# Ranking variants of a minibinder against NusB

The target is the transcription termination protein NusB from Mycoplasmatota.

Target sequence: MKVKSQRDLRIEIINVIYAAELLNEQINLSDLFNADNDLSNKQFKILENIKSNYDFYKKIIESFLKETWQWNRISPLHRAIMLNATNEFMSQIPPRIVINEAIEITKIYFDDHTYKMINAILESIYKYLINIEVLSRKF

Starting binder: PSEEELEKIAKELLELAEKSKEKDEKLEVEDKFFRLVTSILKAGFYKLALRVYEEYAEKAPEINKMPVFKNLYPKIKRANAQ

In silico complex, binder last:
Amino acid sequence: MKVKSQRDLRIEIINVIYAAELLNEQINLSDLFNADNDLSNKQFKILENIKSNYDFYKKIIESFLKETWQWNRISPLHRAIMLNATNEFMSQIPPRIVINEAIEITKIYFDDHTYKMINAILESIYKYLINIEVLSRKF
Amino acid sequence: PSEEELEKIAKELLELAEKSKEKDEKLEVEDKFFRLVTSILKAGFYKLALRVYEEYAEKAPEINKMPVFKNLYPKIKRANAQ
């Protein structure tokens, strides 16, 4: 039987975001719905939310990039990983899970040390969201 | 662009892929190739899309592990089966 892991489900979502980043287009849910794919209704809902909050998530991520790592210079795949991770924070998935999954997915596709930068950026994003009271996971 | 222009660009990208040594260079070429194949499909040149994809993947098989290409290749094959 084919049972997709939670990481496999994340990779599918990230892949849709990555394609949109590559093409400099918004996520196209109509094309995705018409494609022959196994995406669940839950995954479509997640993508819909990322599309709706794209500018907000991008602004948050950009505020924690270093001067040498600007949005247009970082890989579209790194952008997709961070966009999905930011949405997961906003969906109140535990931060250690969000960050660990983003790091492990980065390691699958990149042999460099960029997972360390992803980790640092996501840690900063989470702390920021807590400090401005957007997140109140236990409160 | 014409089918001939798209094929010329695909051959240029394959040459760049063969010459790329650093990971950043390889990723840049792969990103351009994804955009190109998507354009070829949108133009309706389904046989060209399949040919250029398979030629690229023969020389740089690592794209078969990348998320966007894992989803793209079945789309190319389905377009050619119609």

All structures and binding outcomes here are computed predictions, not measurements.

## Trial 1

The parent sequence, meaning the best design so far, is initially the starting binder. In its helix 2, D31 hydrogen-bonds to target Y18 and rests against target L22, while K42 forms a salt bridge with target E25. What do D31L and K42I do together?

Result: They are predicted to weaken binding greatly, and no reliable complex emerges. Neither hydrophobic replacement can supply the old polar interaction, though either edit could be responsible.

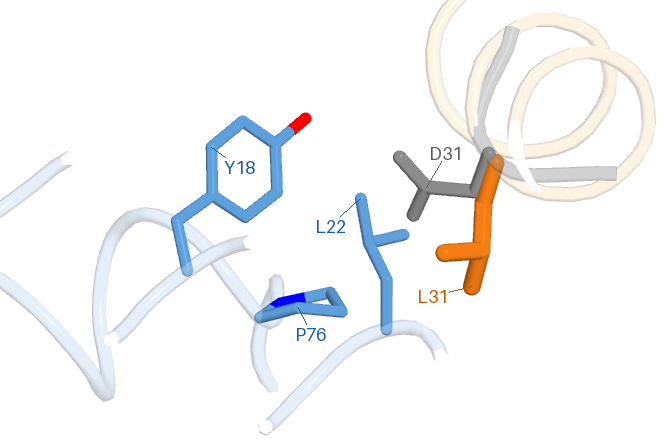
D31L overlaid on the parent's pose near target Y18, L22 and P76, with the old side chain gray, the new one orange and target residues blue. Each close-up shows one of several predicted models, with close polar atoms joined by dashes; some don't hold up in repeat predictions, and the text doesn't count them.

## Trial 2

Binder R35, in helix 2, lies against target L22 and hydrogen-bonds to its backbone. How does R35V fare?

Result: The edit is expected to help, and it enters the parent sequence. Valine gives up the hydrogen bond but still touches L22, suggesting that a compact hydrophobic group suits this leucine. Elsewhere, binder E22 now sits near target D111.

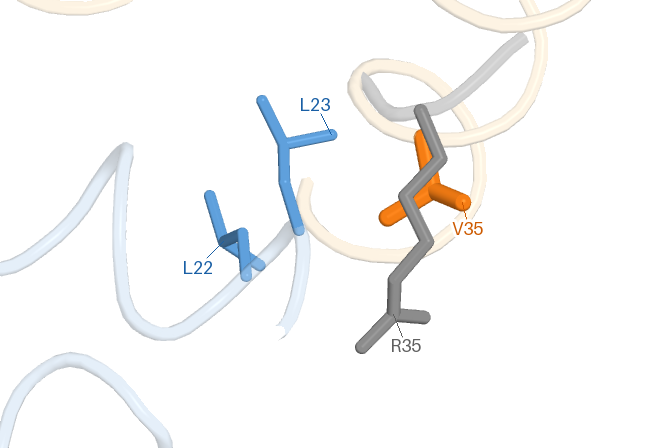
R35V with target L22 and L23.

## Trial 3

In binder helix 2, D24 sits near the similarly charged target D111, and L27 nestles against target L77 and F110. What follows from D24L with L27K?

Result: Predicted binding is far weaker, with no dependable placement of the binder. Putting a charge against two hydrophobic residues is a plausible cause, but this trial cannot separate the edits.

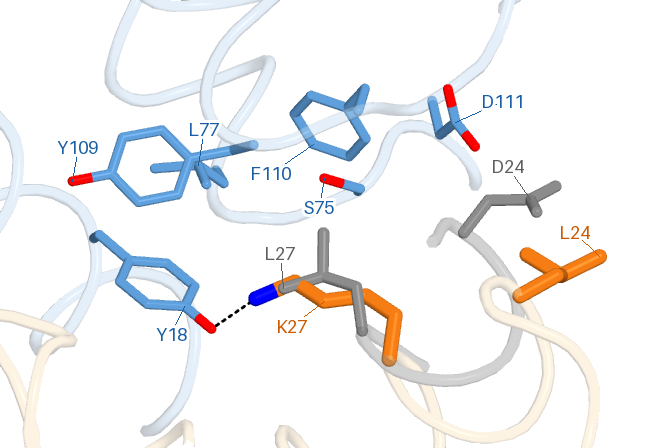
L27K and D24L with target Y18, S75, L77, Y109, F110 and D111.

## Trial 4

The binder's loop residue E22 holds its negative charge near target D111, while E30 in helix 2 has no lasting contact with the target. What happens with E22T and E30N?

Result: The pair is predicted to strengthen binding, and both edits are kept. T22 only grazes D111, binder D24 gains a hydrogen bond to the D111 backbone, and binder K75 loses a salt bridge with target D31. Reduced charge repulsion may explain the gain, although neither edit is tested alone.

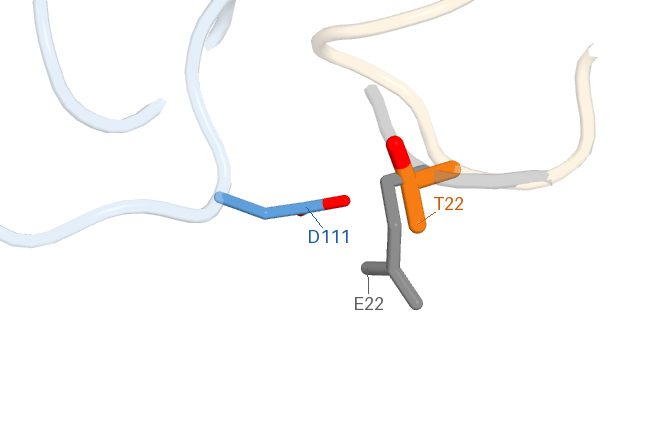
E22T with target D111.

## Trial 5

Binder D31 hydrogen-bonds to target Y18 and leans on both Y18 and L22. What is the effect of D31P?

Result: It is expected to hurt badly, and the binding arrangement becomes uncertain. Proline cannot replace the side-chain hydrogen bond and, lacking a backbone NH, probably disturbs helix 2 as well.

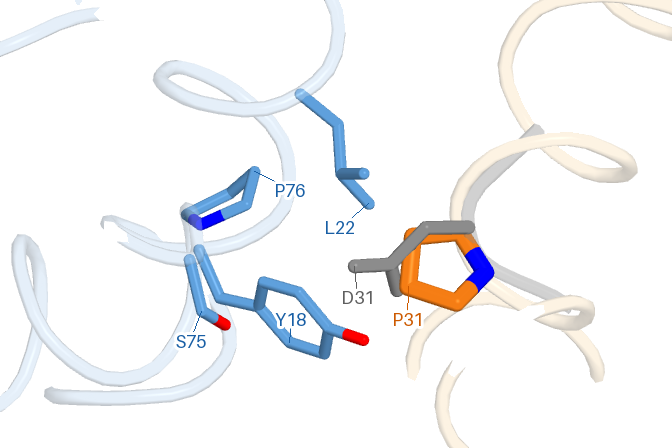
D31P overlaid on the parent's pose, with target Y18, L22, S75 and P76.

## Trial 6

Early in binder helix 2, K23 touches target F110, and D24 contacts target D111, hydrogen-bonding to its backbone. How does a variant with K23R and D24P compare?

Result: Binding is predicted to weaken sharply. R23 hydrogen-bonds to the backbones of target K107 and I108 and meets Y109 and D111, whereas P24 merely brushes target F110, D111 and D112. The new bonds apparently fail to offset the altered packing or proline's backbone constraints.

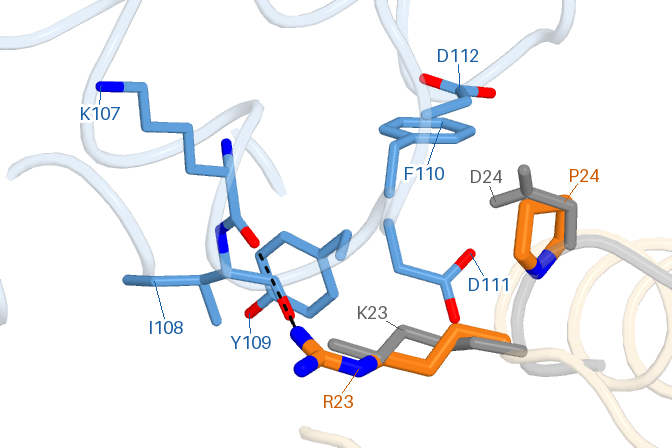
K23R and D24P with target K107, I108, Y109, F110, D111 and D112.

## Trial 7

Two binder aspartates make hydrogen bonds, D24 to the backbone of target D111 and D31 to target Y18. What comes of combining D24Y and D31N?

Result: This combination is expected to hurt severely, leaving no trustworthy structure of the complex. Asparagine may be a poorer partner for Y18 than a charged carboxylate, or tyrosine may be too bulky at position 24.

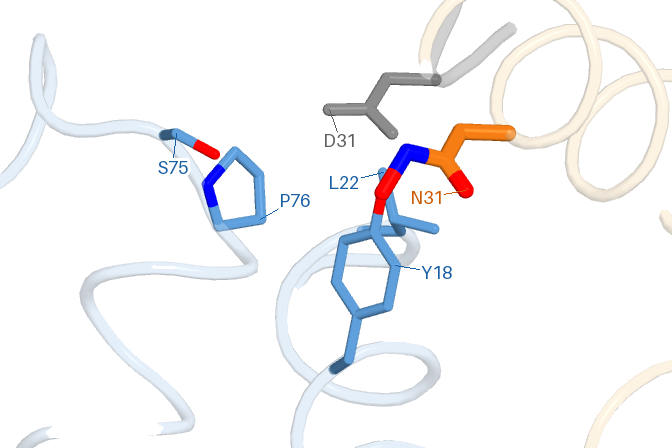
D31N with target Y18, L22, S75 and P76.

## Trial 8

Binder L27 sits against target L77 and F110. What does the aromatic edit L27F do?

Result: A large loss of binding is predicted. F27 still reaches target L77 but contacts Y109 in place of F110. Hydrophobicity alone seems insufficient here, and the rigid ring may fit less well than leucine's branched tip.

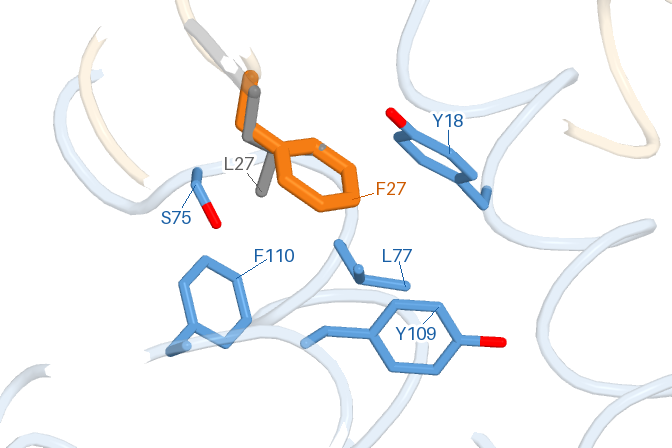
L27F with target Y18, S75, L77, Y109 and F110.

## Trial 9

In binder helix 2, F34 presses against target L22 and L23. How does the larger ring of F34W fare?

Result: The edit is predicted to weaken binding. W34 touches target A19 as well as both leucines, so the contacts alone do not explain the loss. Its bulk may be awkward to accommodate.

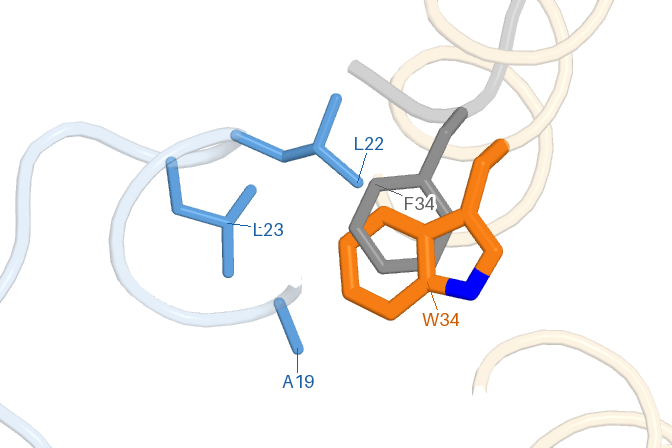
F34W with target A19, L22 and L23.

## Trial 10

Binder D31 combines a hydrogen bond to target Y18 with packing against Y18 and L22. What happens with the flexible, nonpolar side chain of D31M?

Result: Much weaker binding is expected, and no convincing bound arrangement appears. Every replacement so far at this position removes the carboxylate, which points to its bond with Y18 as important.

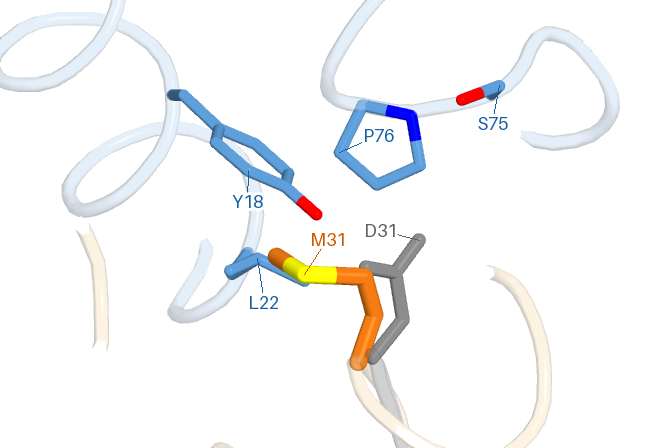
D31M overlaid on the parent's pose, with target Y18, L22, S75 and P76.

## Trial 11

Binder K23 rests on target F110, and binder V35 on target L22. What do K23E and V35L do together?

Result: They are expected to hurt greatly. E23 contacts target D111, with a backbone hydrogen bond, and L35 reaches target L22 and L23. Binder P74 also meets target D36, and binder K75 regains its salt bridge with target D31. An acid beside D111 may outweigh these additions, though V35L could contribute.

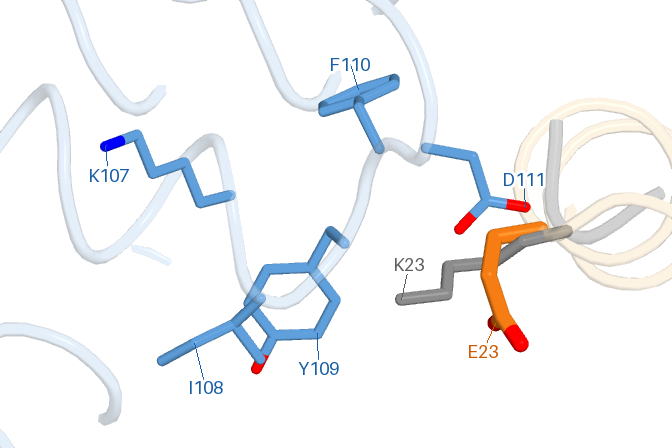
K23E with target K107, I108, Y109, F110 and D111.

## Trial 12

Binder D24 touches target D111 and hydrogen-bonds to its backbone. What is the effect of D24V?

Result: Predicted binding is essentially unchanged, and the parent sequence keeps D24. Valine lies against target F110 and D112 and makes a backbone hydrogen bond to D111. The aspartate side chain therefore appears dispensable here.

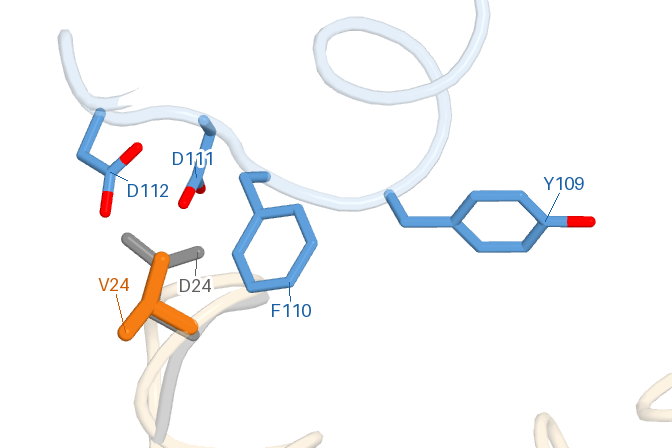
D24V with target Y109, F110, D111 and D112.

## Trial 13

Binder K42 pairs with the opposite charge of target E25, while N71 in binder helix 5 only skims target D36. What follows from K42I with N71Q?

Result: The edits are predicted to weaken binding drastically, and the binder cannot be placed reliably. Loss of the salt bridge is a likely cause, shared with trial 1, but K42I is not isolated in either case.

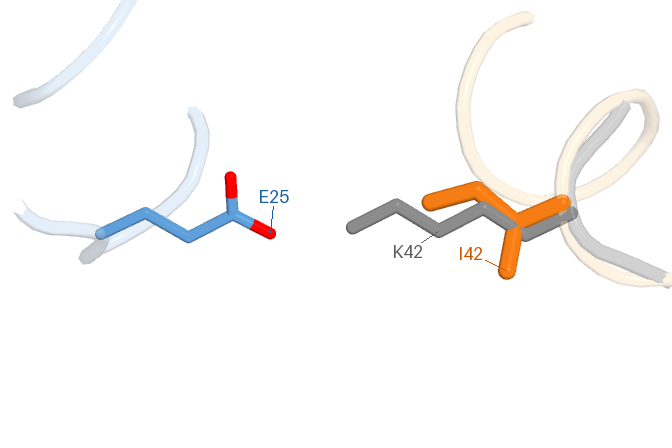
K42I overlaid on the parent's pose, with target E25.

## Trial 14

Binder L27 contacts target L77 and F110. How does L27K fare on its own?

Result: It is expected to hurt. Lysine keeps both contacts, presumably through its hydrocarbon stem, and binder N71 now touches target A35. A flexible, charged chain probably suits this hydrophobic patch less well than leucine does.

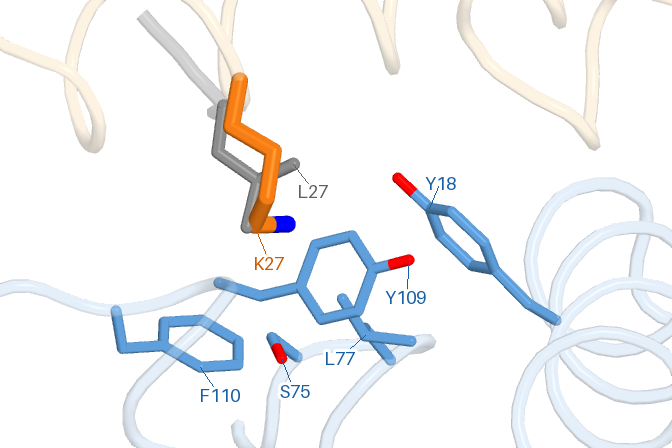
L27K with target Y18, S75, L77, Y109 and F110.

## Trial 15

In binder helix 5, P67 lies against target N15. What does P67N do?

Result: Little difference in binding is expected, so P67 stays. Asparagine also touches N15, suggesting that this contact does not require the proline ring.

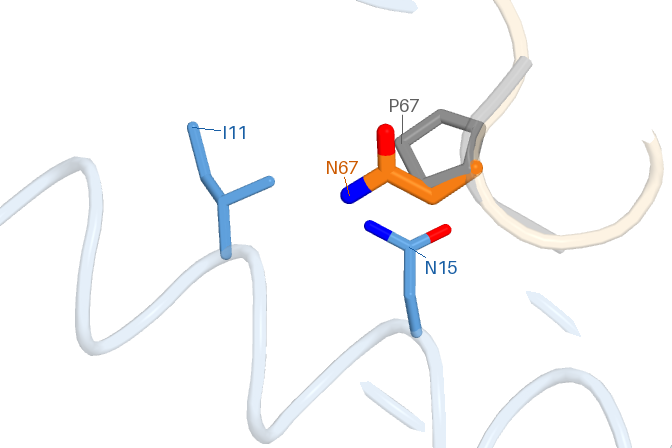
P67N with target I11 and N15.

## Trial 16

Binder P74, in helix 5, makes no persistent contact with the target. What happens with P74K?

Result: The edit is predicted to strengthen binding and joins the parent sequence. K74 hydrogen-bonds to the backbone of target D36. Binder M66, P67 and V68 also gain contacts with target Y109, I11 and N15, respectively. Lysine's reach probably helps, and removing proline may let the helix settle against the target.

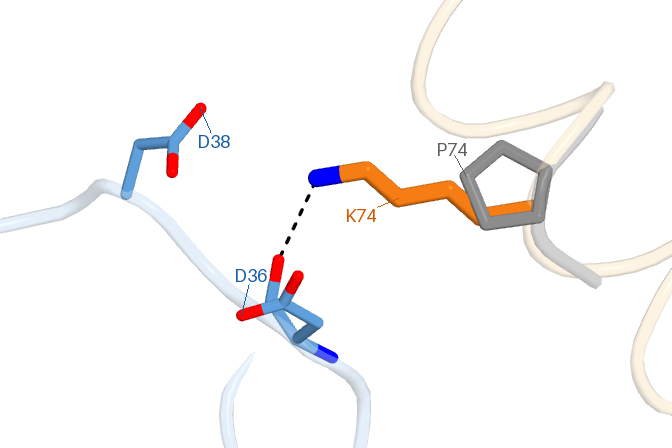
P74K with target D36 and D38, the old binder overlaid on the new pose.

## Trial 17

Binder L27 meets target L77 and F110, and binder F34 covers target A19, L22 and L23. What comes of L27V with F34R?

Result: The pair is expected to hurt heavily, and no credible complex forms in the prediction. Valine may be too short for its patch, while arginine brings charge to a hydrophobic surface. Their separate effects are unknown.

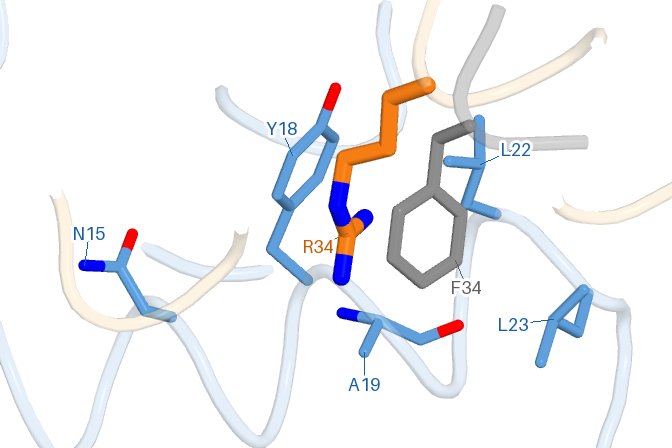
F34R with target N15, Y18, A19, L22 and L23.

## What NusB wants from a binder

The best design comes from trial 16 and carries E22T, E30N, R35V and P74K. Its predicted binding is far better than that of the starting binder, and its interface is modelled with confidence.

Final binder: PSEEELEKIAKELLELAEKSKTKDEKLEVNDKFFVLVTSILKAGFYKLALRVYEEYAEKAPEINKMPVFKNLYKKIKRANAQ

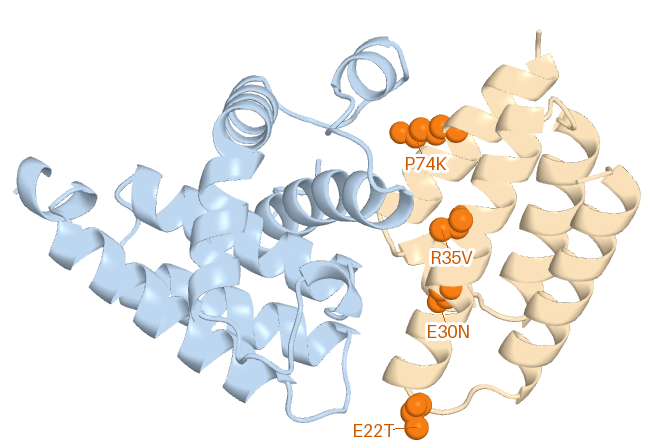
The whole final complex, with the target pale blue, the binder pale orange and side chains that differ from the start as orange spheres.

The predictions favor an interface carried mainly by binder helix 2. Its hydrophobic positions appear to need a particular fit: leucine at 27 against target L77 and F110, phenylalanine at 34 against target A19, L22 and L23, and valine at 35 beside target L22. Among its polar residues, they favor aspartate at 31 for target Y18 and, on evidence from paired edits only, lysine at 42 for target E25 and lysine at 23 beside target F110.

In binder helix 5, the predictions favor lysine at 74, within reach of the backbone of target D36. There is some freedom elsewhere, since binder position 67 tolerates asparagine and position 24 tolerates valine.

They argue against replacing binder D31 and against adding charge or larger rings at 27 and 34. More tentatively, they disfavor acidic side chains at binder positions 22 and 23, close to target D111.